Mutating an antibody Fv against a PIN domain nuclease

The target is the PIN domain nuclease of a toxin-antitoxin system from Asticcacaulis taihuensis.

Target sequence, whose residues are written without a prefix: MSAILDASAILALLLKEPGSEMVATWLGEAAISSVNMAEVYSKCADRGLDPSDVKGLFAGLGVEVLSFSDRHAMVTGQLRAQTRSQGLSLGDRACLATGMVEKRRVITADRVWLTLGLDIEITSIR

Starting Fv, with heavy (H:) and light (L:) chains each numbered sequentially: VH: QVQLQQPGSELVRPGASVKLSCKASGYSFTLLAFHWVKQRPGQGLEWIGNIRVWIEDTNYNEKFKRKATLTVDTSSNTAYMELSSLTSEDSAVYFCTVRKMEYWGQGTSVTVSS VL: DVVMTQTPLSLPVSLGDQASISCRSSQSLVEPDGENMLHWYLQKPGQSPKLLIYKASNLASGVPDRFSGSGSGTDFTLKISRVEAEDLGVYFCSQDFQEPHTFGGGTKLEIK

A model of the two together, with the target as the first chain:
């Protein structure tokens, strides 16, 4: 029951958006890439939230932040061709690559990821 | 769509080894996880194990850990399974399959002659 | 290991009949997101298995809508609303909930 969360899944928890209850079922064995954690901080900054408050809220979730290694970067690059037509960002590919390298399912709010045809399990919270 | 090409048959002697190939095309090879499945005549399907190309990580069914070895060659877009110490129990059709076992090769029929 | 039990072993039918095949797992196949990690395949003579239904109830691409899957947890059913000649063969259920991945013993759909 191990999962990698994209930024949208974490934001759903922090902002109590639709699907937050589903994300909550994965807590305790969940992780997020540091790349996607940077995206979370950026989106919260756009909403005027103090970074220290965001850090405090996030710390309460028990979600591990994984360092983004060269191996993660290589797989992120390899995903480019398979994901270009769906418009996935570098951060989206970093999340998927983290799931592939860590051998964990990926949790997202974006249903487009279900159509990618990748050899990992992807769960959409919406 | 991804296509998997396997040789049709192999005739081998007891005690020998055989290396079965599975060549992939029509999809990015490094994004594939190859699963191998055994089917004996009149028997069901058995999962042997898998290999994830992007990290070359292998996982085996315990029943096959000492029988099968899974490898990949990215320069030829080919996955391999080596079966060792062959006996008549190893006579079967062996499939490779990818994309969460959605796309299957045609299978290789291995016959271990007595 | 998760044991997958299919019934019946053989299912003789006339063309146009409805067919129903059962698969029971020795443990629940439900993931935390509510999805059942149970899949159905058809294997025709001399061919490889072809995916029909994934995650209990979703039709694979190109599969006619006379096929349907249902069930949850440990009990699953594949139905064919009107059997055609191309549907004959052996049906397998499978699970990828945990390793080793396992298959049911098969159900042969054949003409009376």
């Amino acid at each position: 029951m191990s999962a990698i969360l994209d930024a949208s899944a974490i934001l759903a928890l922090l902002l109590k958006e639709p699907g937050s209850e589903m994300v909550a079922t994965w807590l305790g064995e969940a992780a997020i890439s540091s790349v996607n954690m940077a995206e979370v901080y950026s989106k919260c900054a756009d909403r005027g939230l103090d970074p220290s408050d965001v850090k405090g809220l996030f710390a309460g979730l028990g979600v591990e932040v994984l360092s983004f290694s060269d191996r993660h970067a290589m797989v992120t690059g390899q995903l480019r061709a398979q994901t270009r037509s769906q418009g996935l960002s570098l951060g989206d590919r970093a999340c998927l690559a983290t799931g592939m390298v860590e051998k964990r399912r990926v949790i997202t709010a974006d249903r487009v990821w279900l159509t990618l045809g990748l050899d990992i399990e992807i769960t959409s919270i919406r | 769509q991804v296509q998997l090409q396997q040789p049709g048959s192999e005739l081998v002697r007891p005690g020998a080894s055989v290396k079965l190939s599975c060549k992939a095309s029509g999809y990015s090879f490094t994004l594939l996880a190859f699963h191998w499945v055994k089917q004996r005549p009149g028997q069901g399907l058995e999962w042997i194990g898998n290999i994830r190309v992007w990290i070359e990580d292998t996982n085996y069914n315990e029943k096959f850990k000492r029988k099968a070895t899974l490898t990949v060659d990215t320069s030829s877009n080919t996955a391999y399974m080596e079966l060792s110490s062959l006996t008549s129990e190893d006579s079967a059709v062996y499939f490779c399959t990818v994309r969460k076992m959605e796309y299957w090769g045609q299978g290789t029929s291995v016959t271990v002659s007595s | 290991d998760v044991v997958m039990t299919q019934t019946p072993l053989s299912l003789p039918v006339s063309l146009g009949d409805q067919a129903s095949i059962s698969c029971r797992s020795s443990q629940s196949l439900v993931e935390p997101d509510g999805e059942n990690m149970l899949h159905w395949y058809l294997q025709k003579p001399g061919q490889s298995p072809k995916l029909l239904i994934y995650k209990a109830s979703n039709l694979a691409s190109g599969v006619p809508d006379r096929f349907s899957g249902s069930g949850s947890g440990t009990d699953f059913t594949l139905k064919i609303s009107r059997v055609e000649a191309e549907d004959l063969g052996v049906y397998f259920c499978s699970q990828d909930f945990q390793e080793p991945h396992t298959f049911g013993g098969g159900t042969k759909l054949e003409i009376k």

All structures and effects described here are computed predictions, and none has been confirmed by experiment.

With H:A33L + L:D96N included, the binder is predicted to outbind the starting design. In CDR-H1, the leucine keeps the alanine's backbone hydrogen bond and packing with target D119. In CDR-L3, L:D96 places a negative charge near target E121, whereas the neutral asparagine only grazes that residue. Relief of this repulsion may explain the gain, even though H:K100 loses its salt bridge to E121, but the effects of the two mutations cannot be separated. Both are carried forward.

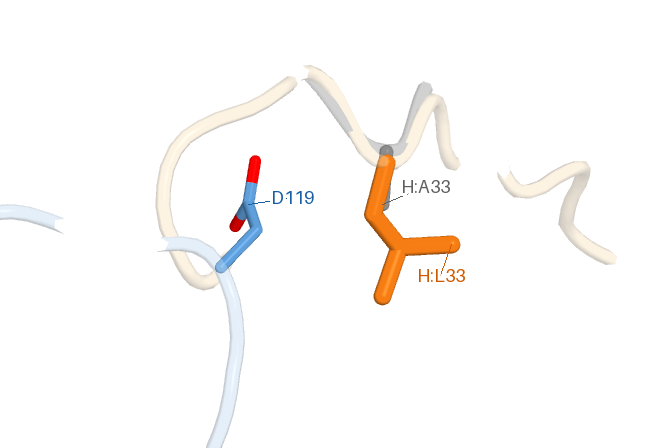
H:A33L beside target D119, with the old side chain in gray, the new one in orange and the target in blue. The close-ups each come from a single predicted structure, whose polar contacts are dashed; the text follows the consensus of the predictions, so the two can differ.

Against the best design so far, H:N59Q is predicted to tie on binding. This CDR-H2 residue makes only glancing contact with target K103, whether it is asparagine or glutamine. Lengthening the amide side chain by one methylene creates no new interaction, and H:N59 stays.

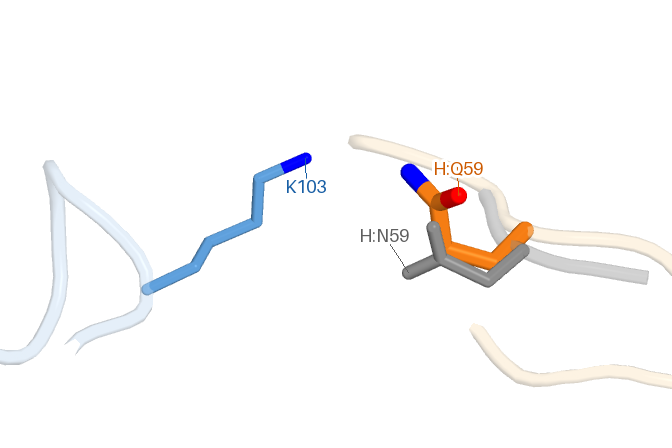
H:N59Q with target K103.

The expected effect of L:E31D is that binding gets neither stronger nor weaker. The shorter acid in CDR-L1 still forms a salt bridge with target R105. Elsewhere, H:K100 regains its salt bridge to E121, while some packing against target D119, I120 and E121 is lost. These changes may roughly cancel, and the mutation is not kept.

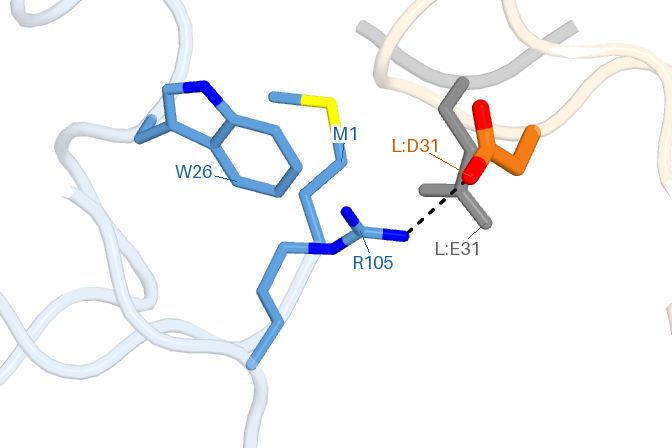
L:E31D with target M1, W26 and R105.

Relative to the best design so far, the H:R52W + H:D57Q variant is predicted to reduce binding sharply. Both CDR-H2 positions lie against target K103. Tryptophan keeps that contact and removes the arginine's positive charge from beside the lysine, but glutamine replaces the H:D57 salt bridge with a hydrogen bond. H:L31 also loses contact with target Q82. The lost charge pair is a plausible cost, although replacing the arginine may matter as well. Neither mutation is kept.

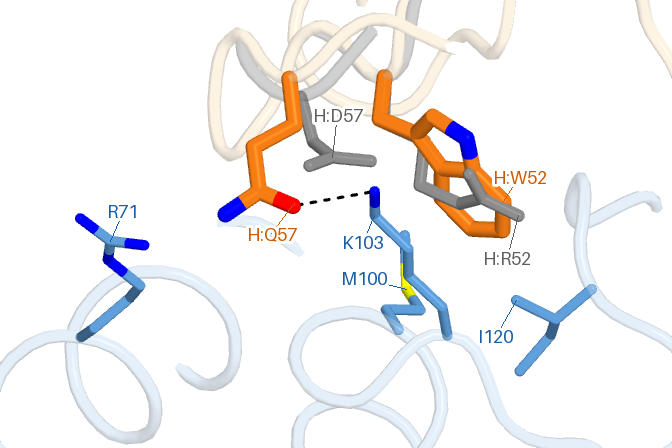
H:R52W + H:D57Q with target R71, M100, K103 and I120.

In the model, H:K100Y + L:P32W, in CDR-H3 and CDR-L1, disfavors binding to the target. The tyrosine lies along target D119, I120 and E121, and the tryptophan adds R105 to the proline's contacts with M1 and W26. However, L:D33 loses its hydrogen bond to T123, and L:M37 no longer rests against E121. The large rings may make their own contacts at the expense of their neighbors. The variant is set aside.

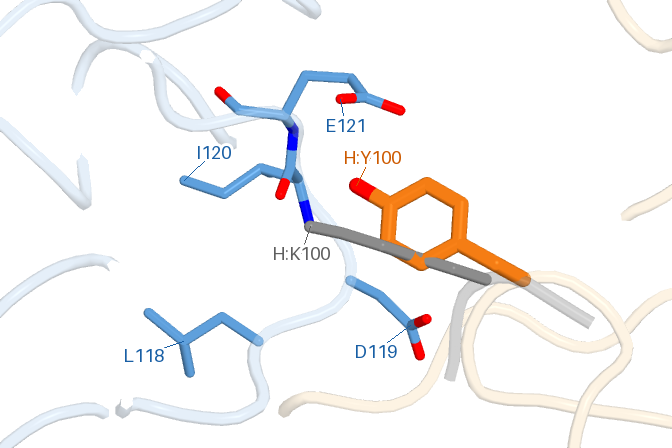
H:K100Y with target L118, D119, I120 and E121.

With H:R52E + L:F97W included, the binder is expected to fall far short of the best design so far. Glutamate might seem a natural partner for target K103, but it packs there without forming a salt bridge. Neither aromatic residue at L:97, in CDR-L3, holds a steady contact with the target. Packing against target I120, E121 and T123 is lost, and L:E31 comes close to the like-charged E121, although H:K100 recovers its salt bridge. This suggests a wider disturbance of the interface, which either mutation could cause. Both are dropped.

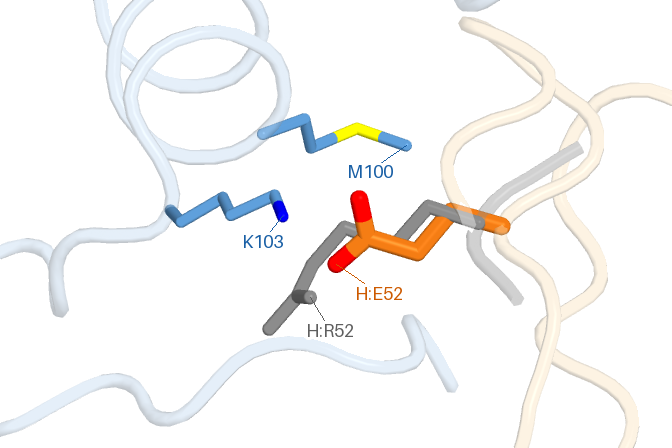
H:R52E with target M100 and K103.

Compared with the best design so far, L:P32S is a predicted tie on binding. Serine keeps the proline's contact with target W26 but not with M1, and the neighboring L:D33 loses its own contact with W26. That packing appears to contribute little in this setting. The proline stays.

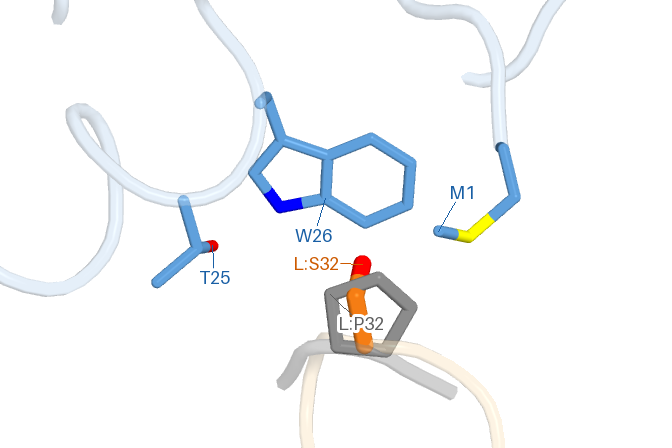
L:P32S with target M1, T25 and W26.

The predicted effect of H:N59P + L:P32D is that binding gets weaker. Proline gives up the marginal contact between H:N59 and target K103. The aspartate touches target M1 and hydrogen bonds to its backbone, but no longer lies against W26. A charge may be poorly suited to these nonpolar side chains, or the new proline may strain CDR-H2. Neither mutation is carried forward.

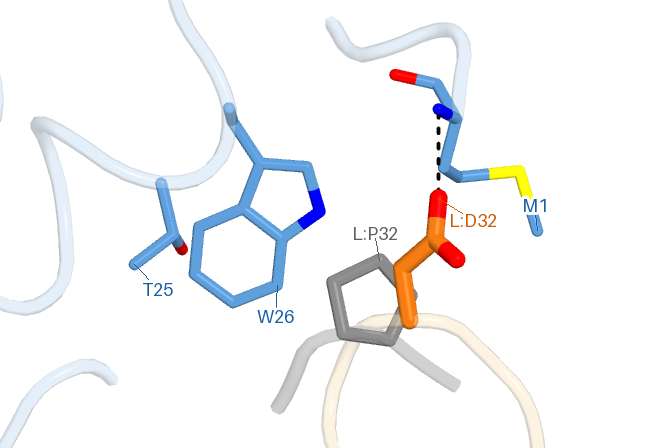
L:P32D with target M1, T25 and W26.

The H:I55F + L:M37F variant greatly reduces predicted binding relative to the best design so far. Before the change, H:I55 in CDR-H2 lies against target R71 and K103, and L:M37 in CDR-L1 against E121. Afterward, the Fv cannot be placed reliably on the target, so there are no new contacts to explain the result. One or both sites may lack room for a rigid ring. The variant is discarded.

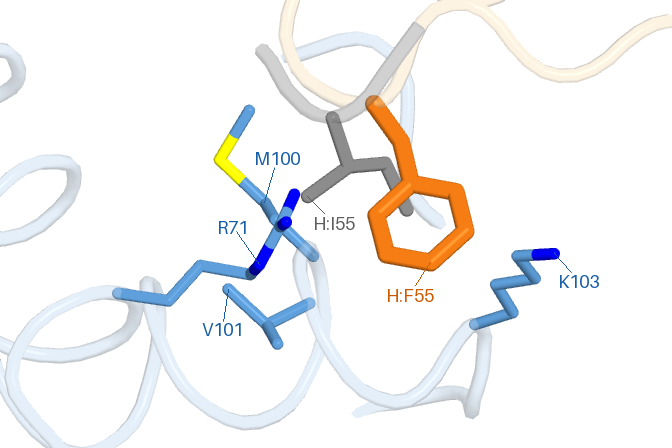
H:I55F with target R71, M100, V101 and K103.

Within the binding loops, H:R52I + L:P32V is predicted to disfavor binding. Valine preserves the contacts with target M1 and W26, but isoleucine hardly reaches K103, and H:D57 stops packing against that lysine too. Contacts with target Q82 and I120 are also lost, while the gains include a hydrogen bond from H:T30 to Q78 and the H:K100 salt bridge to E121. The long arginine may help organize the packing around K103 despite its charge, though this pair does not isolate it. Neither mutation is kept.

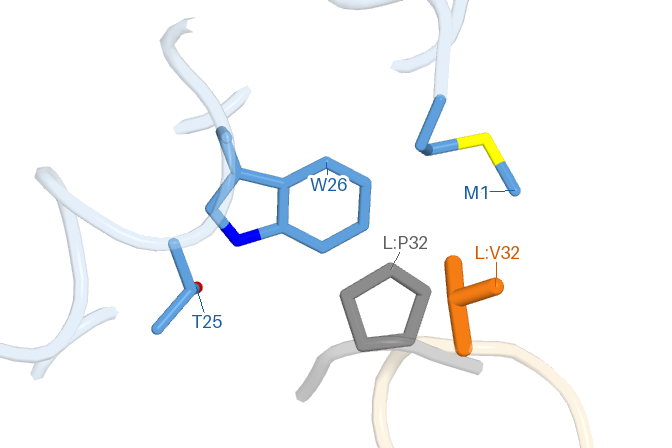
L:P32V with target M1, T25 and W26.

As long as H:L33Y is included, the binder is predicted to underperform the best design so far. Tyrosine makes the same backbone hydrogen bond and packing with target D119 as leucine does, but H:W54 loses its contact with D119. Since alanine and leucine both allow that contact here, the larger ring may be crowding the site. H:L33 is retained.

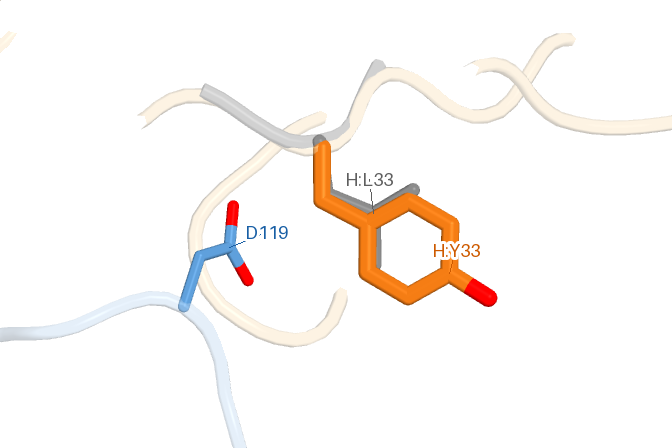
H:L33Y with target D119.

Against the best design so far, L:E31L is expected to win on binding. The glutamate's salt bridge with target R105 gives way to leucine packing against M1 and W26. L:P32 now reaches T25 and H:K100 regains its salt bridge to E121. On the other side of the balance, L:D33 loses T123, H:I55 loses K103, and L:K55 approaches the like-charged R105. Because aspartate at L:31 keeps the salt bridge and only ties, covering the nonpolar M1 and W26 patch appears to be worth more than the charge pair. L:E31L is carried forward.

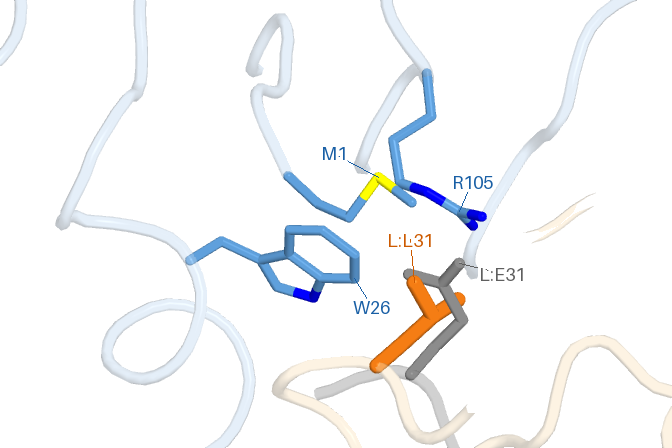
L:E31L with target M1, W26 and R105.

The expected effect of H:L31R + H:N59E is that binding gets much weaker. In CDR-H1, H:L31 sits against Q78, L79 and Q82 on a target helix. Arginine keeps only Q82 of these and reaches L118 instead, while H:Y27 loses its contact with Q82. The new glutamate forms a salt bridge with K103, but the one between H:K100 and E121 disappears. Loss of the leucine's fit against the helix is a plausible cause, though it is not tested alone. Both mutations are dropped.

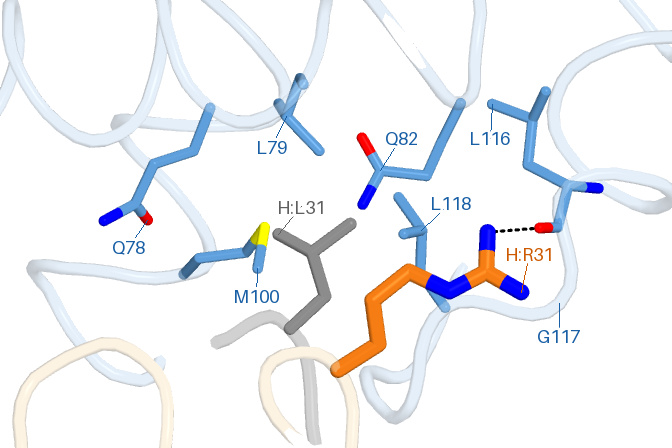
H:L31R with target residues including Q78, L79, Q82 and L118.

Relative to the best design so far, the H:L33N + H:W54K variant cuts predicted binding severely. H:W54 in CDR-H2 normally covers target V75, M100 and D119 and hydrogen bonds to the M100 backbone, while H:L33 rests against D119. The variant yields no dependable model of the complex, so its contacts cannot be read. Lysine is probably a poor substitute for a broad ring on a largely nonpolar surface, but the asparagine may contribute too. Neither is kept.

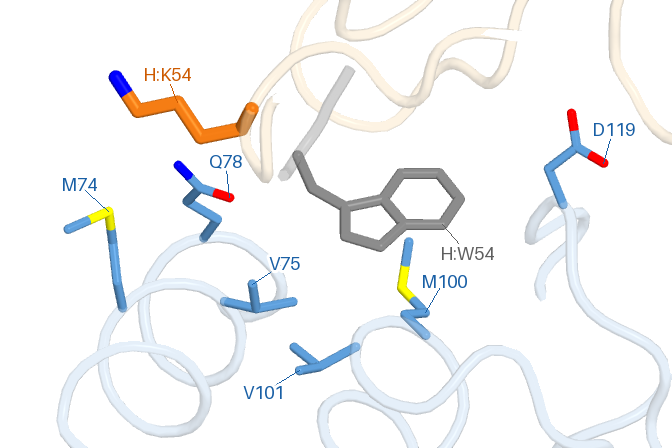
H:W54K with target residues including V75, M100 and D119.

In CDR-H3 and CDR-L1, H:K100L + L:D33G is predicted to favor binding to the target. Leucine gives up the lysine's salt bridge to E121 and hydrogen bond to I120, but keeps the backbone hydrogen bond to D119 and packs along D119, I120 and E121. Glycine trades the aspartate's contacts with M22 and W26 for a backbone hydrogen bond to T25. Nearby, L:P32 gains a backbone hydrogen bond to W26, and L:E35 a hydrogen bond to T123. H:I55 recovers K103, while H:W54 loses D119. Glycine may let its loop settle closer, and leucine may supply packing without the bulk of tyrosine, but neither can be credited alone. Both are carried forward.

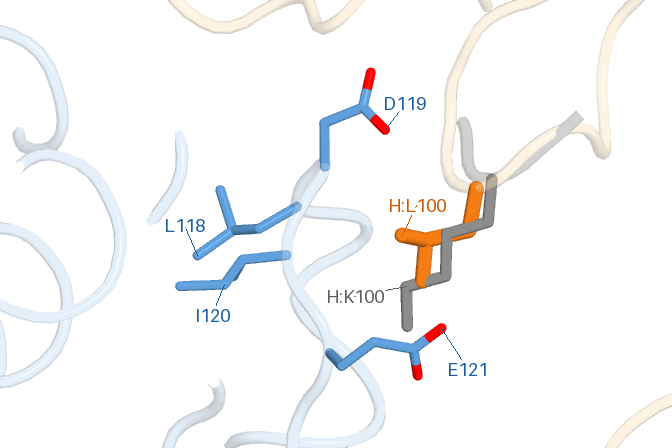
H:K100L with target L118, D119, I120 and E121.

With H:D57E + L:N96H included, the binder is expected to track the best design so far closely. The longer acid forms salt bridges with target R71 as well as K103, while histidine loses the hydrogen bond that L:N96 now makes to E121. A gain on one chain may offset a loss on the other, or both may be minor. The variant is not adopted.

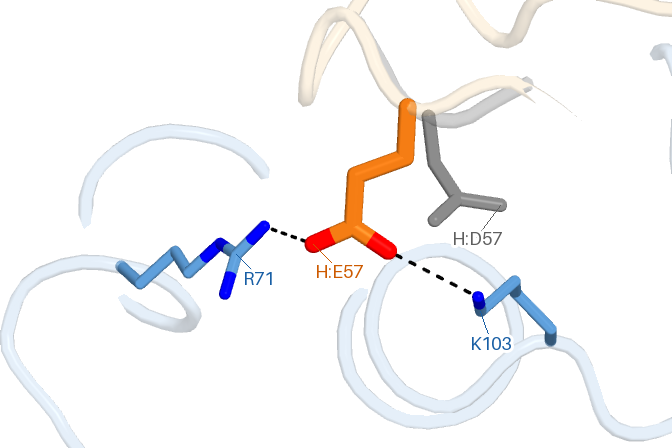
H:D57E with target R71 and K103.

Against the best design so far, H:R52Y + H:W54N is predicted to lose on binding. Tyrosine still lies against target K103, and asparagine still touches V75, but the tryptophan's packing and hydrogen bond with M100 are gone. H:N59 gains a hydrogen bond to K103, while H:I55 loses contact with K103 and L:M37 with E121. Uncovering M100 may account for the decline, although the arginine is again replaced at the same time. Neither mutation is kept.

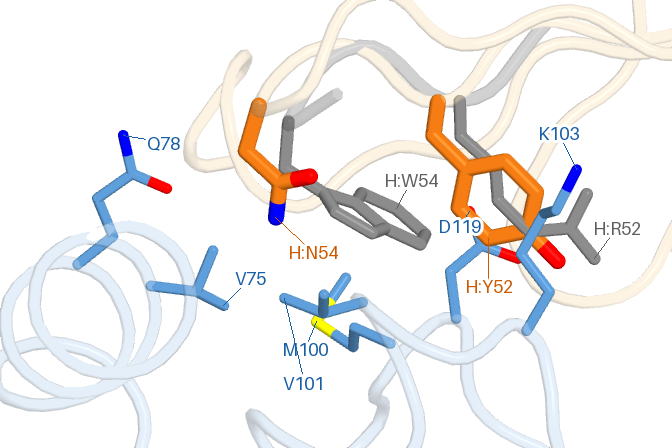
H:R52Y + H:W54N with target residues including V75, M100 and K103.

The best design overall carries H:A33L + H:K100L + L:E31L + L:D33G + L:D96N. It is predicted to bind far better than the starting Fv, and its interface is modeled with confidence.

Final sequence: VH: QVQLQQPGSELVRPGASVKLSCKASGYSFTLLLFHWVKQRPGQGLEWIGNIRVWIEDTNYNEKFKRKATLTVDTSSNTAYMELSSLTSEDSAVYFCTVRLMEYWGQGTSVTVSS VL: DVVMTQTPLSLPVSLGDQASISCRSSQSLVLPGGENMLHWYLQKPGQSPKLLIYKASNLASGVPDRFSGSGSGTDFTLKISRVEAEDLGVYFCSQNFQEPHTFGGGTKLEIK

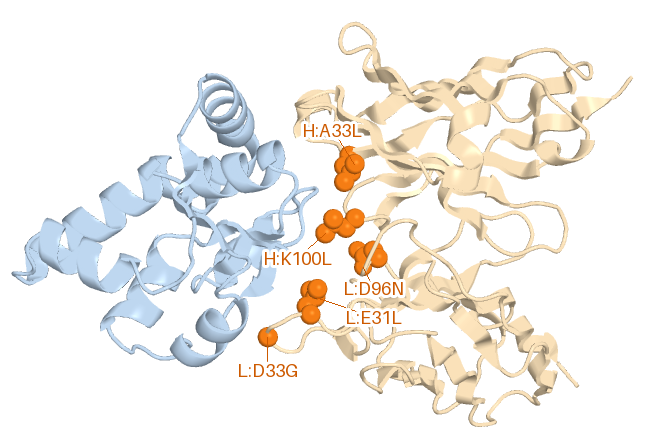
The final complex, with the target in pale blue, the binder in pale orange and the side chains that differ from the start as orange spheres.

The predictions favor a binder that holds the target loop from G117 to E121 through backbone hydrogen bonds and moderately sized nonpolar side chains. H:Y27 and H:R99 bond to the G117 backbone, and the backbones of H:L33, H:R99 and H:L100 bond to D119. Beside E121, the favored design has a neutral amide at L:96, a methionine at L:37 and a positive partner in L:K55. On either side, it covers nonpolar surface: H:L31 meets the helix around L79, H:W54 covers V75 and M100, and L:L31 covers M1 and W26. The last of these is the only gain traced to a single mutation. A glycine at L:33 accompanies backbone bonding to T25 and W26, and target K103 is best served by an acid at H:57, with H:R52 and H:I55 packed alongside.

The predictions argue against adding large rings, since every variant that introduces phenylalanine, tyrosine or tryptophan fares worse, although only H:L33Y is tested alone. They also argue against replacing H:L31, H:R52 or H:W54, with the caution that this evidence comes entirely from paired mutations. Extra salt bridges bring no dependable gain in modeled binding, and are best not pursued at the cost of well-fitted nonpolar packing.